# Designing an antibody Fv against a molybdopterin synthase subunit

The target is the molybdopterin synthase sulfur carrier subunit from unclassified Acidobacteriota.

Target sequence (residues written without a prefix): MTVSVLLFARYREAAGTPSVEVEVPANATLADVWDRVRARIPSLRREERPMFSCDRAYARGDRALTGHEEIAVFPPVSGG

Starting Fv (heavy chain H:, light chain L:, each numbered sequentially): VH: QVQLQESGAEVMKPGASVKISCKATGYIDSDYSIEWMKQRPGGGLEYIGEIYPGDGSTYYNEKFKGKATFTADTSSNTAYMQLSSLTSEDSAVYYCARSYYTPDYWGQGTTLTVSS VL: DIELTQSPATLSVTPGDSVSLSCRASQSVLDFLHWYQQKSHEPPRLLIKYASARLSGIPSRFSGSGSGTDFTLSINSVETEDFGMYFCGQGYTYNVTFGGGTKLEIK

Predicted structure:
Amino acid sequence: MTVSVLLFARYREAAGTPSVEVEVPANATLADVWDRVRARIPSLRREERPMFSCDRAYARGDRALTGHEEIAVFPPVSGG
Amino acid sequence: QVQLQESGAEVMKPGASVKISCKATGYIDSDYSIEWMKQRPGGGLEYIGEIYPGDGSTYYNEKFKGKATFTADTSSNTAYMQLSSLTSEDSAVYYCARSYYTPDYWGQGTTLTVSS
Amino acid sequence: DIELTQSPATLSVTPGDSVSLSCRASQSVLDFLHWYQQKSHEPPRLLIKYASARLSGIPSRFSGSGSGTDFTLSINSVETEDFGMYFCGQGYTYNVTFGGGTKLEIK
């Protein structure tokens, strides 16, 4: 299935676009989606794992998807 | 389901090089990485790094730069790790894993023994 | 690198006891903390991902909790097949790290 992922902050800048579409298997999780995004955008491969939003609420990476969700990824707040 | 099959155990002398293979079968999407881990006897796991076979790009943990080299052959769905200038400190079990299906898709491990 | 500190190093119990294993991170890893079981001569087996999500086929006596820096793996009513090593691992950063492990052994 194809999912659309909204990119925020430095992810948006690194990708050069506010969103990206990726193909994932049926019953993919949010973490699987991020792995597809970083595979397609090499500049994201060394980033810390993102915080996820799914349908405008914080979501865990192990959340399974149906393909109709609004997905957003954004960098966690730096601890430094 | 993804399965990762590693090459067999190796006994090597100090100063030699060895190449360990990791063949992926099942779900073989070009947008994955192969990660490599080291485990010494009685010790914990150490992350060596990863390779993206689709574009050949690699990341190495600083501790293993110069020691480990990753390559991949996409026509055979096989990733390789070469360890150079072997010492007794390299004696360990080496695992490959596909990051896409995080640790559930570990290879069976390759035991490397470096002895004189 | 993010250091993961597991305690205790060894936990000696009788089957039927309930136990808790601790993993503490040197900085927040959000919920990107995973628990593995490893028996002799086997690769690690993922039990819990993302702090609390039990994988399919893992017995319900295993549960995980925590976020940020403090994480716990709980085993309710330990069975004989549960003895072995337990590791936590973090996937928050690209430079993955693992804890030193807790050995669960028969008393």
């Amino acid at each position: 299935m194809t999912v659309s992922v909204l990119l925020f902050a430095r992810y948006r800048e690194a990708a050069g676009t506010p969103s990206v579409e990726v193909e994932v298997p049926a019953n993919a999780t949010l973490a699987d989606v991020w792995d597809r995004v970083r595979a397609r955008i090499p500049s994201l491969r060394r980033e810390e794992r993102p915080m996820f939003s799914c349908d405008r609420a914080y979501a865990r990476g192990d959340r399974a998807l149906t393909g109709h969700e609004e997905i957003a990824v954004f960098p966690p707040v730096s601890g430094g | 389901q993804v399965q990762l099959q590693e090459s067999g155990a190796e006994v090597m002398k100090p100063g030699a090089s060895v190449k360990i293979s990791c063949k992926a079968t099942g779900y073989i999407d070009s947008d994955y990485s192969i990660e490599w881990m080291k485990q010494r006897p009685g010790g914990g796991l150490e992350y060596i790094g990863e390779i993206y076979p689709g574009d050949g790009s690699t990341y190495y943990n600083e501790k293993f730069k110069g020691k480990a080299t990753f390559t991949a052959d996409t026509s055979s769905n096989t990733a390789y790790m070469q360890l150079s200038s072997l010492t007794s400190e390299d004696s360990a079990v080496y695992y490959c894993a596909r990051s896409y299906y995080t640790p559930d898709y570990w290879g069976q491990g390759t035991t490397l023994t470096v002895s004189s | 690198d993010i250091e993961l500190t597991q305690s205790p190093a060894t936990l000696s119990v009788t089957p039927g006891d309930s136990v808790s294993l601790s993993c503490r991170a040197s900085q927040s890893v959000l919920d990107f903390l995973h628990w593995y079981q490893q028996k002799s001569h086997e690769p690690p087996r993922l039990l819990i991902k993302y702090a609390s999500a039990r994988l399919s086929g893992i017995p319900s006596r295993f549960s995980g909790s925590g976020s940020g820096t403090d994480f716990t793996l709980s085993i309710n009513s330990v069975e004989t097949e549960d003895f072995g090593m337990y590791f936590c691992g973090q996937g928050y950063t690209y430079n993955v790290t693992f804890g030193g492990g807790t050995k669960l052994e028969i008393k």

All structures and binding effects here are model predictions, untested by experiment.

## Around target Arg46 and Arg49

Round 1. What happens with phenylalanine in place of H:Tyr59, leucine in place of L:Phe32 and aspartate in place of L:Lys49? The originals respectively pack against Arg46, pack against Arg49 and make a backbone hydrogen bond with Arg60.

Result: Predicted binding is sharply reduced, and no reliable pose emerges. Losing the ring beside Arg49 or reversing the lysine's charge may be responsible. The starting design remains the template, the best design so far.

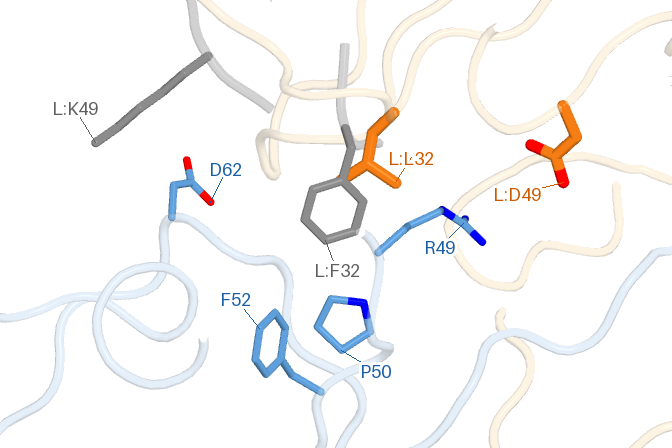
Leucine at L:32 and aspartate at L:49 near Arg49 and Asp62, with old side chains gray, new ones orange and target residues blue. The close-ups each come from a single predicted structure, whose polar contacts are dashed; the discussion ignores those that don't recur across predictions.

Round 2. How do phenylalanine in place of L:Tyr92 and serine in place of L:Tyr94 fare? L:Tyr92 hydrogen-bonds to Glu48, lies against Glu48 and Pro76, and pairs backbones with Arg49; L:Tyr94 rests on Arg46.

Result: The modelled interface improves, making this the template. L:Phe92 keeps the packing and backbone pairing and now also packs against Arg49, while L:Ser94 still touches Arg46. The ring at L:92 apparently matters more than its hydroxyl.

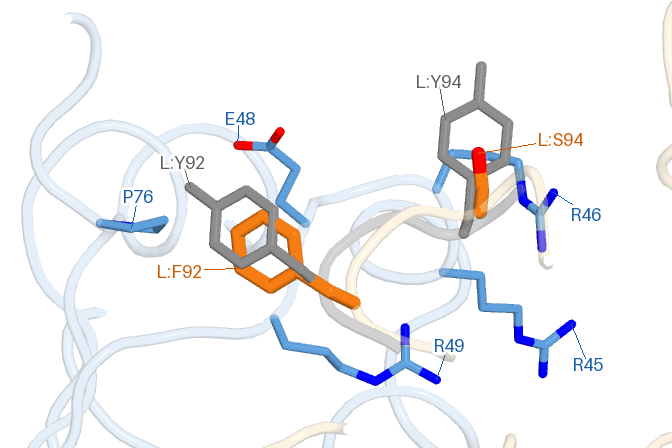
Phenylalanine at L:92 and serine at L:94, with Arg46, Glu48, Arg49 and Pro76.

## The target helices and the Arg60–Asp62 loop

Round 3. What follows from valine in place of H:Ser57 and aspartate in place of H:Tyr101? The serine hydrogen-bonds to Arg45; the tyrosine grazes Asp35.

Result: The modelled interface deteriorates badly, leaving no dependable pose. Valine cannot supply the serine's hydrogen bond, and aspartate may repel Asp35.

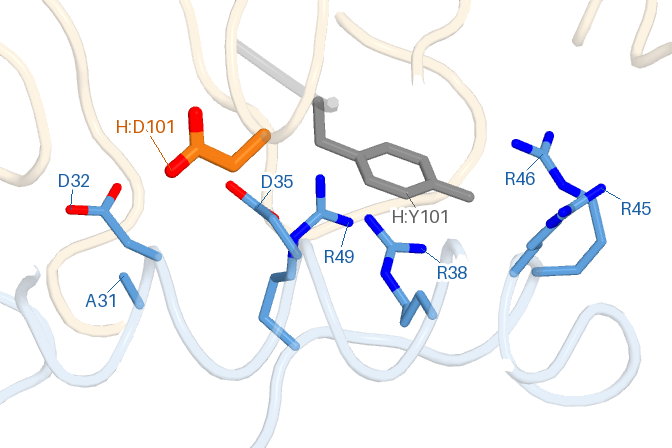
Aspartate at H:101, overlaid on the template pose near Asp35 and Arg38.

Round 4. How does the Fv respond to isoleucine in place of L:Asp31 and threonine in place of L:Tyr50? The aspartate hydrogen-bonds to the Gly61–Asp62 backbone, close to Asp62's like charge. The tyrosine packs against Ala31 and Asp62 and hydrogen-bonds to Asp35.

Result: Predicted binding is greatly reduced, with no convincing pose. Threonine is probably too short to span the tyrosine's contacts, and isoleucine may suit the polar loop poorly.

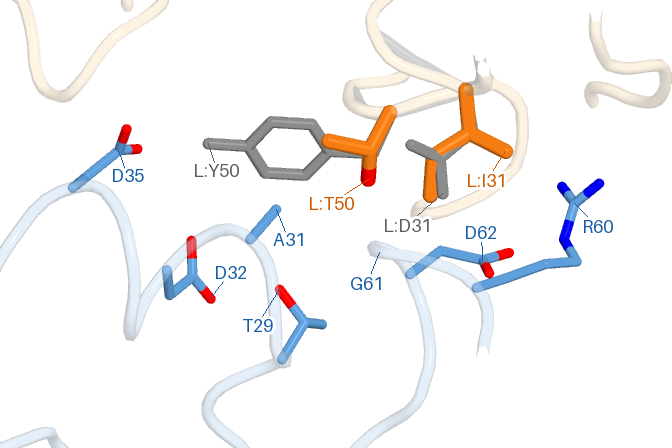
Isoleucine at L:31 and threonine at L:50, overlaid on the template pose near Ala31, Asp35 and Asp62.

Round 5. What about serine in place of H:Asp31 and leucine in place of H:Tyr52? The aspartate brushes Arg36, Ala39 and Arg40; the tyrosine lies against Arg45.

Result: The modelled interface deteriorates severely and its placement becomes uncertain. Arg45 may prefer a flat aromatic partner to leucine.

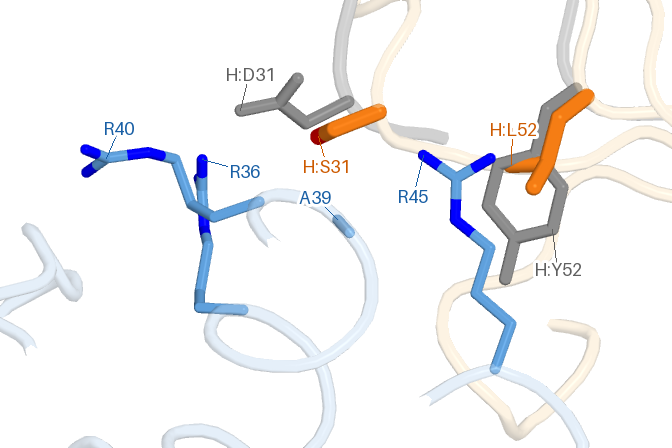
Serine at H:31 and leucine at H:52, overlaid on the template pose near Arg36 and Arg45.

Round 6. What comes of serine in place of H:Tyr101, which skims Asp35, and threonine in place of L:Ser52, which hydrogen-bonds to Asp62?

Result: Predicted binding is reduced. The pose shifts: H:Ser101 hydrogen-bonds to the Asp35 backbone and L:Thr52 to Arg49, while H:Tyr100 loses its bond to Arg36. The new arrangement seems a poorer fit.

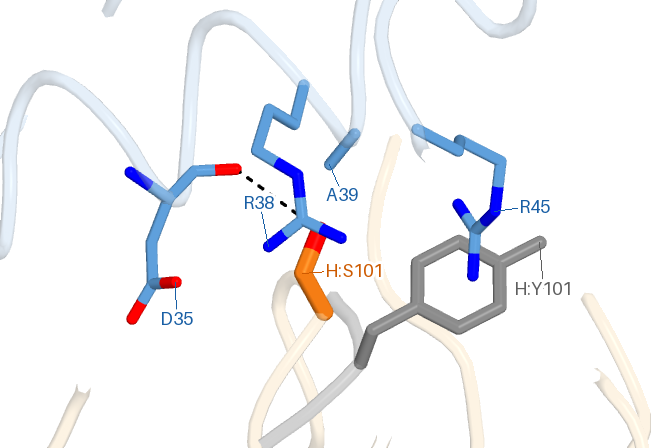
Serine at H:101 near Asp35 and Arg38, with the old binder overlaid on the new pose.

Round 7. What do serine in place of H:Glu50, aspartate in place of H:Tyr52 and valine in place of L:Asp31 do? The originals respectively salt-bridge Arg46, pack against Arg45 and hydrogen-bond to the Gly61–Asp62 backbone.

Result: Predicted binding is strongly reduced, and no pose can be trusted. Giving up a salt bridge, a ring and a polar contact together is probably too costly.

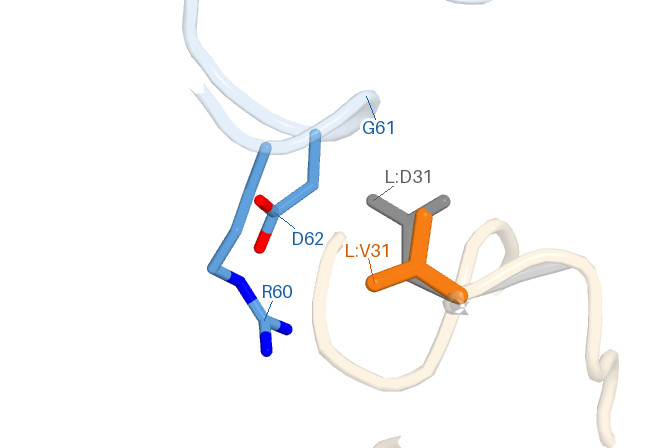
Valine at L:31, overlaid on the template pose beside Arg60, Gly61 and Asp62.

Round 8. What changes with tryptophan in place of H:Asp31 and glutamine in place of H:Ser57? The aspartate lightly touches Arg36, Ala39 and Arg40; the serine hydrogen-bonds to Arg45.

Result: The modelled interface deteriorates steeply, without a credible pose. Either larger side chain could crowd the helices.

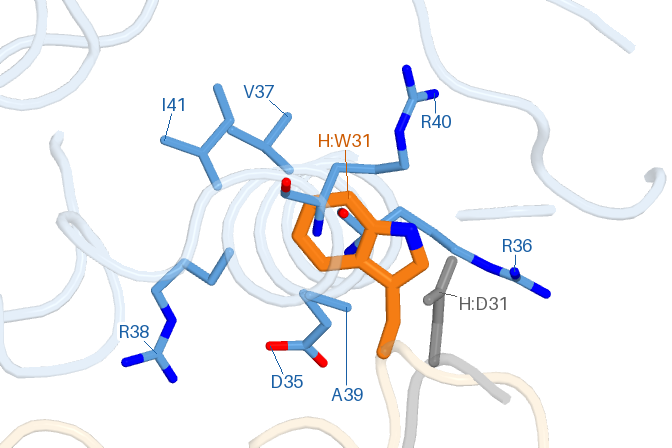
Tryptophan at H:31, overlaid on the template pose near Arg36, Ala39 and Arg40.

## The CDR3 loops and their neighbours

Round 9. What is the effect of glutamine in place of H:Asp29, which salt-bridges Arg36, and lysine in place of L:Thr93, which grazes Glu48?

Result: Predicted binding is reduced. L:Lys93 gains a salt bridge to Glu48, but H:Gln29 makes no lasting contact. The new charge pair apparently fails to replace the old one.

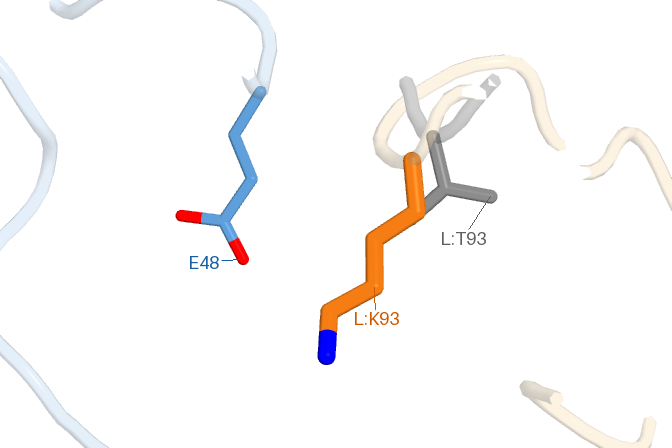
Lysine at L:93 beside Glu48.

Round 10. How do glutamate in place of H:Tyr100 and glycine in place of H:Tyr101 compare? H:Tyr100 packs against and hydrogen-bonds to Arg36; H:Tyr101 brushes Asp35.

Result: Predicted binding is essentially unchanged, so the template stays. H:Glu100 salt-bridges Arg36 and the H:Gly101 backbone hydrogen-bonds to Arg49, perhaps compensating for the missing rings.

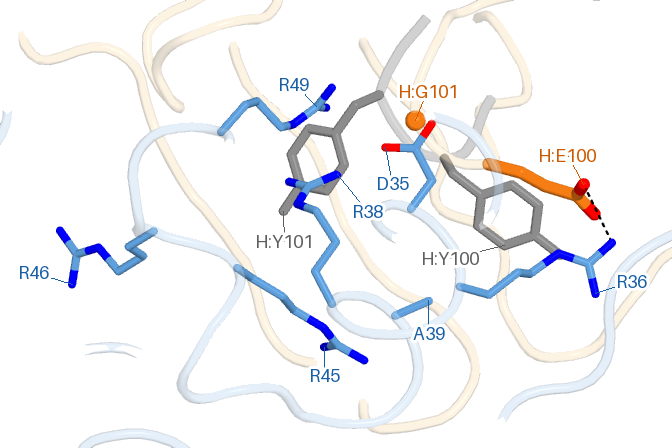
Glutamate at H:100 and glycine at H:101, with Asp35, Arg36 and Arg49.

Round 11. What happens with histidine in place of H:Tyr101, which skims Asp35, and tryptophan in place of L:Gly91, whose backbone hydrogen-bonds to Arg49?

Result: The modelled interface deteriorates greatly. H:His101 packs against Asp35, Arg38 and Arg45, but L:Trp91 finds no stable contact and L:Phe32 leaves Ala31 and Phe52. Tryptophan may be too bulky here.

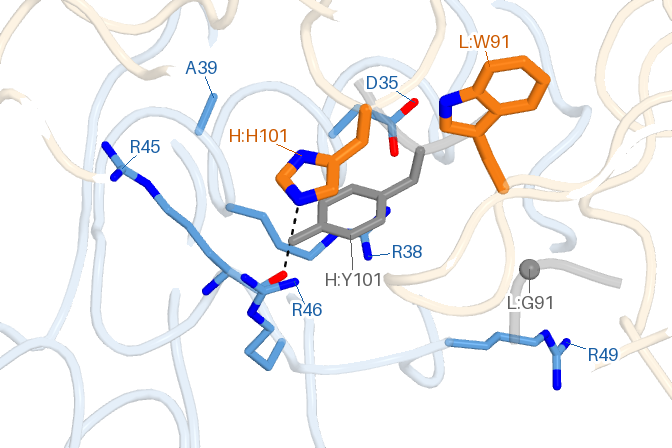
Histidine at H:101 and tryptophan at L:91, with Asp35, Arg38, Arg45 and Arg49.

Round 12. What about leucine in place of H:Glu50, the salt-bridge partner of Arg46, and tryptophan in place of L:Ala51, which just reaches Arg60?

Result: Predicted binding is heavily reduced, with no reliable placement. Leucine cannot balance the arginine's charge, and tryptophan may lack room.

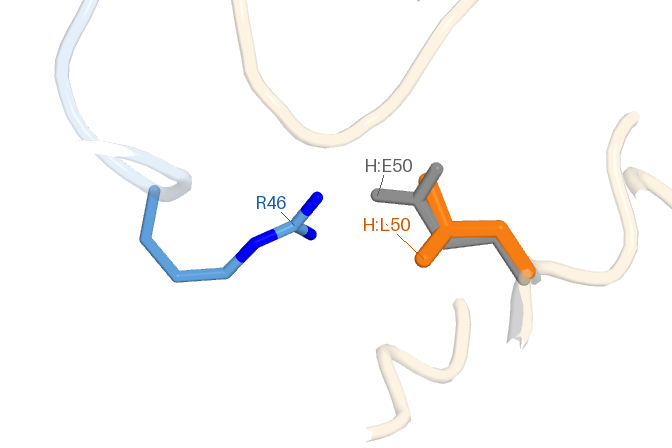
Leucine at H:50, overlaid on the template pose beside Arg46.

Round 13. What follows from glutamate in place of H:Asp31, arginine in place of L:Tyr50 and tyrosine in place of L:Gly91? The originals respectively brush the Arg36–Arg40 stretch, contact Ala31, Asp35 and Asp62, and hydrogen-bond to Arg49 through the backbone.

Result: The modelled interface deteriorates drastically, yielding no trustworthy pose. Ring loss at L:50 and bulk at L:91 are plausible causes, echoing rounds 4 and 11.

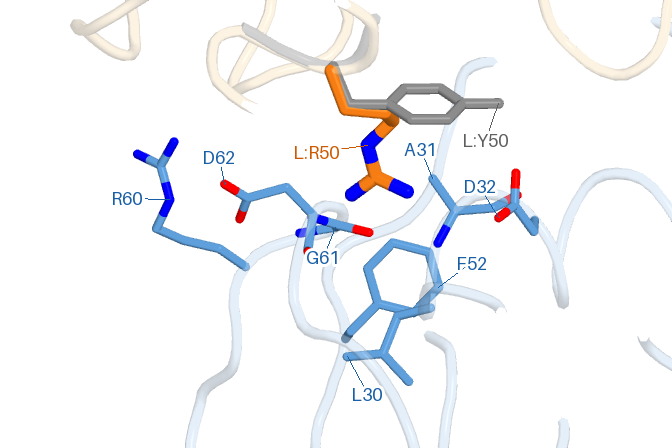
Arginine at L:50, overlaid on the template pose near Ala31, Asp32 and Asp62.

## The aromatic contacts

Round 14. How do serine in place of H:Glu50 and tryptophan in place of L:Phe32 fare? The glutamate salt-bridges Arg46; the phenylalanine packs against Ala31, Arg49 and Phe52.

Result: Predicted binding is reduced. L:Trp32 keeps those contacts and adds Trp34, but H:Ser50 has no steady partner, and L:Lys49 parts from Asp32. The lost salt bridges may outweigh the extra packing.

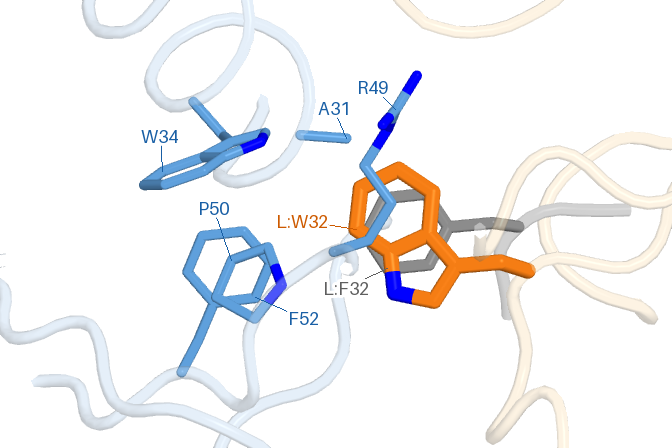
Tryptophan at L:32, with Ala31, Trp34, Arg49 and Phe52.

Round 15. What comes of serine in place of H:Tyr100 and tyrosine in place of L:Phe32? H:Tyr100 packs against and hydrogen-bonds to Arg36; L:Phe32 meets Ala31, Arg49 and Phe52.

Result: Predicted binding is improved, and this becomes the template. L:Tyr32 stays against Arg49 and hydrogen-bonds to the Pro50 backbone, while H:Ser100 only grazes Asp35. That bond may help, as may salt bridges gained from H:Glu50 to Arg38 and L:Asp31 to Arg60.

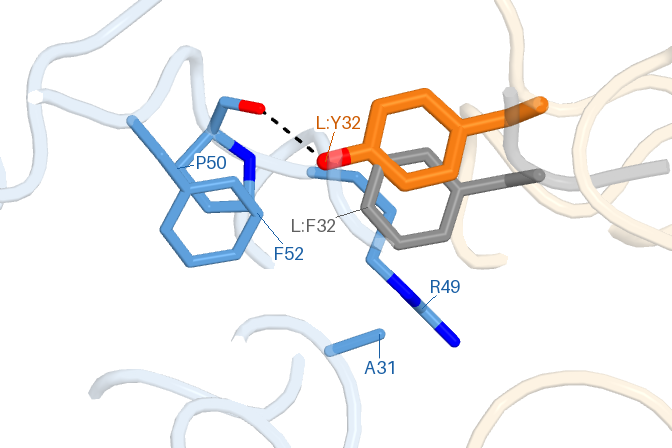
Tyrosine at L:32, with Ala31, Arg49, Pro50 and Phe52.

Round 16. What do tryptophan in place of H:Tyr52 and asparagine in place of L:Gly91 do? The tyrosine lies against Ala39 and Arg45; the glycine's backbone hydrogen-bonds to Arg49.

Result: The modelled interface improves, and both mutations join the template. H:Trp52 also reaches Arg38, while L:Asn91 keeps the backbone bond and packs against Arg49. Both probably fill available space.

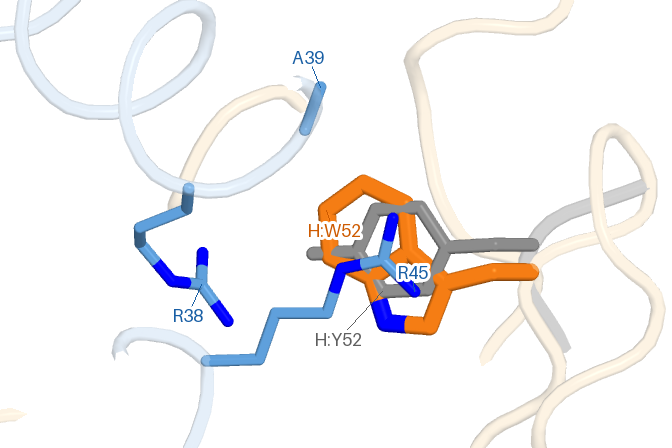
Tryptophan at H:52, with Arg38, Ala39 and Arg45.

Round 17. What changes with glycine in place of H:Tyr101, serine in place of L:Asp31 and serine in place of L:Ala53? The originals now respectively pack against Arg49, salt-bridge Arg60 and touch Asp62.

Result: Predicted binding is improved, and all three are kept. The H:Gly101 backbone hydrogen-bonds to Arg49, while both serines make only faint contact. L:Lys49, L:Tyr50 and L:Ser52 regain polar bonds to Asp32, Asp35 and Asp62, suggesting that the light chain settles more favorably.

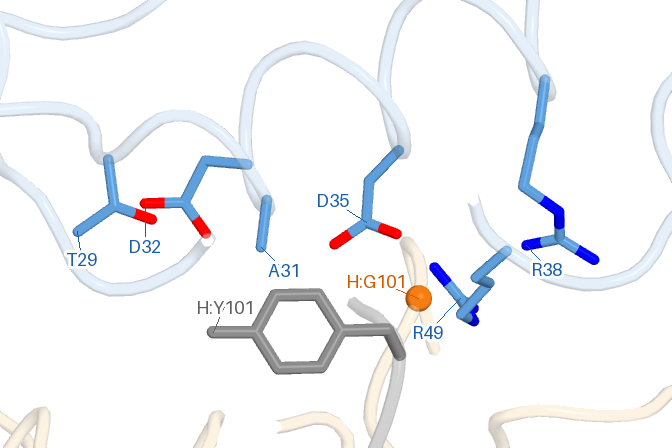
Glycine at H:101, with Asp35, Arg38 and Arg49.

## The whole interface

The best design combines rounds 2, 15, 16 and 17. Its predicted binding is greatly improved over the start, and its interface is modelled with confidence.

Final sequence: VH: QVQLQESGAEVMKPGASVKISCKATGYIDSDYSIEWMKQRPGGGLEYIGEIWPGDGSTYYNEKFKGKATFTADTSSNTAYMQLSSLTSEDSAVYYCARSSGTPDYWGQGTTLTVSS VL: DIELTQSPATLSVTPGDSVSLSCRASQSVLSYLHWYQQKSHEPPRLLIKYASSRLSGIPSRFSGSGSGTDFTLSINSVETEDFGMYFCGQNFTSNVTFGGGTKLEIK

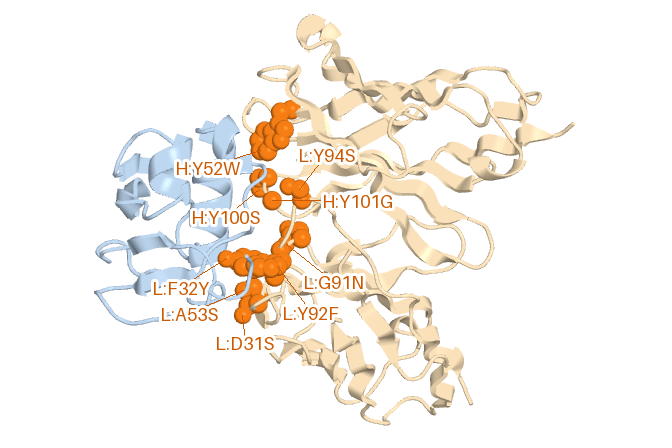
The final complex, with the target pale blue, the binder pale orange and mutated side chains as orange spheres.

Every round combines mutations, so preferences at single positions are inferences.

The predictions favor meeting the target's arginines with acids and rings. H:Asp29, H:Asp55 and H:Glu50 salt-bridge Arg36, Arg45 and Arg46, respectively. H:Trp52 and H:Tyr59 pack against Arg45 and Arg46, and the small H:Ser57 hydrogen-bonds to Arg45. Arg49 is a hub, taking packing from L:Tyr32, L:Asn91 and L:Phe92 and backbone bonds from H:Gly101, L:Asn91 and L:Phe92. The acidic patch of Asp32, Asp35 and Asp62 suits the donors L:Lys49, L:Tyr50 and L:Ser52. Small residues suffice at H:100, H:101 and L:94.

The predictions disfavor designs that remove the acids at H:29 or H:50, drop the rings at H:52, L:32 or L:50, enlarge H:31 or H:57, put an aromatic at L:91, or place a branched hydrophobic side chain at L:31.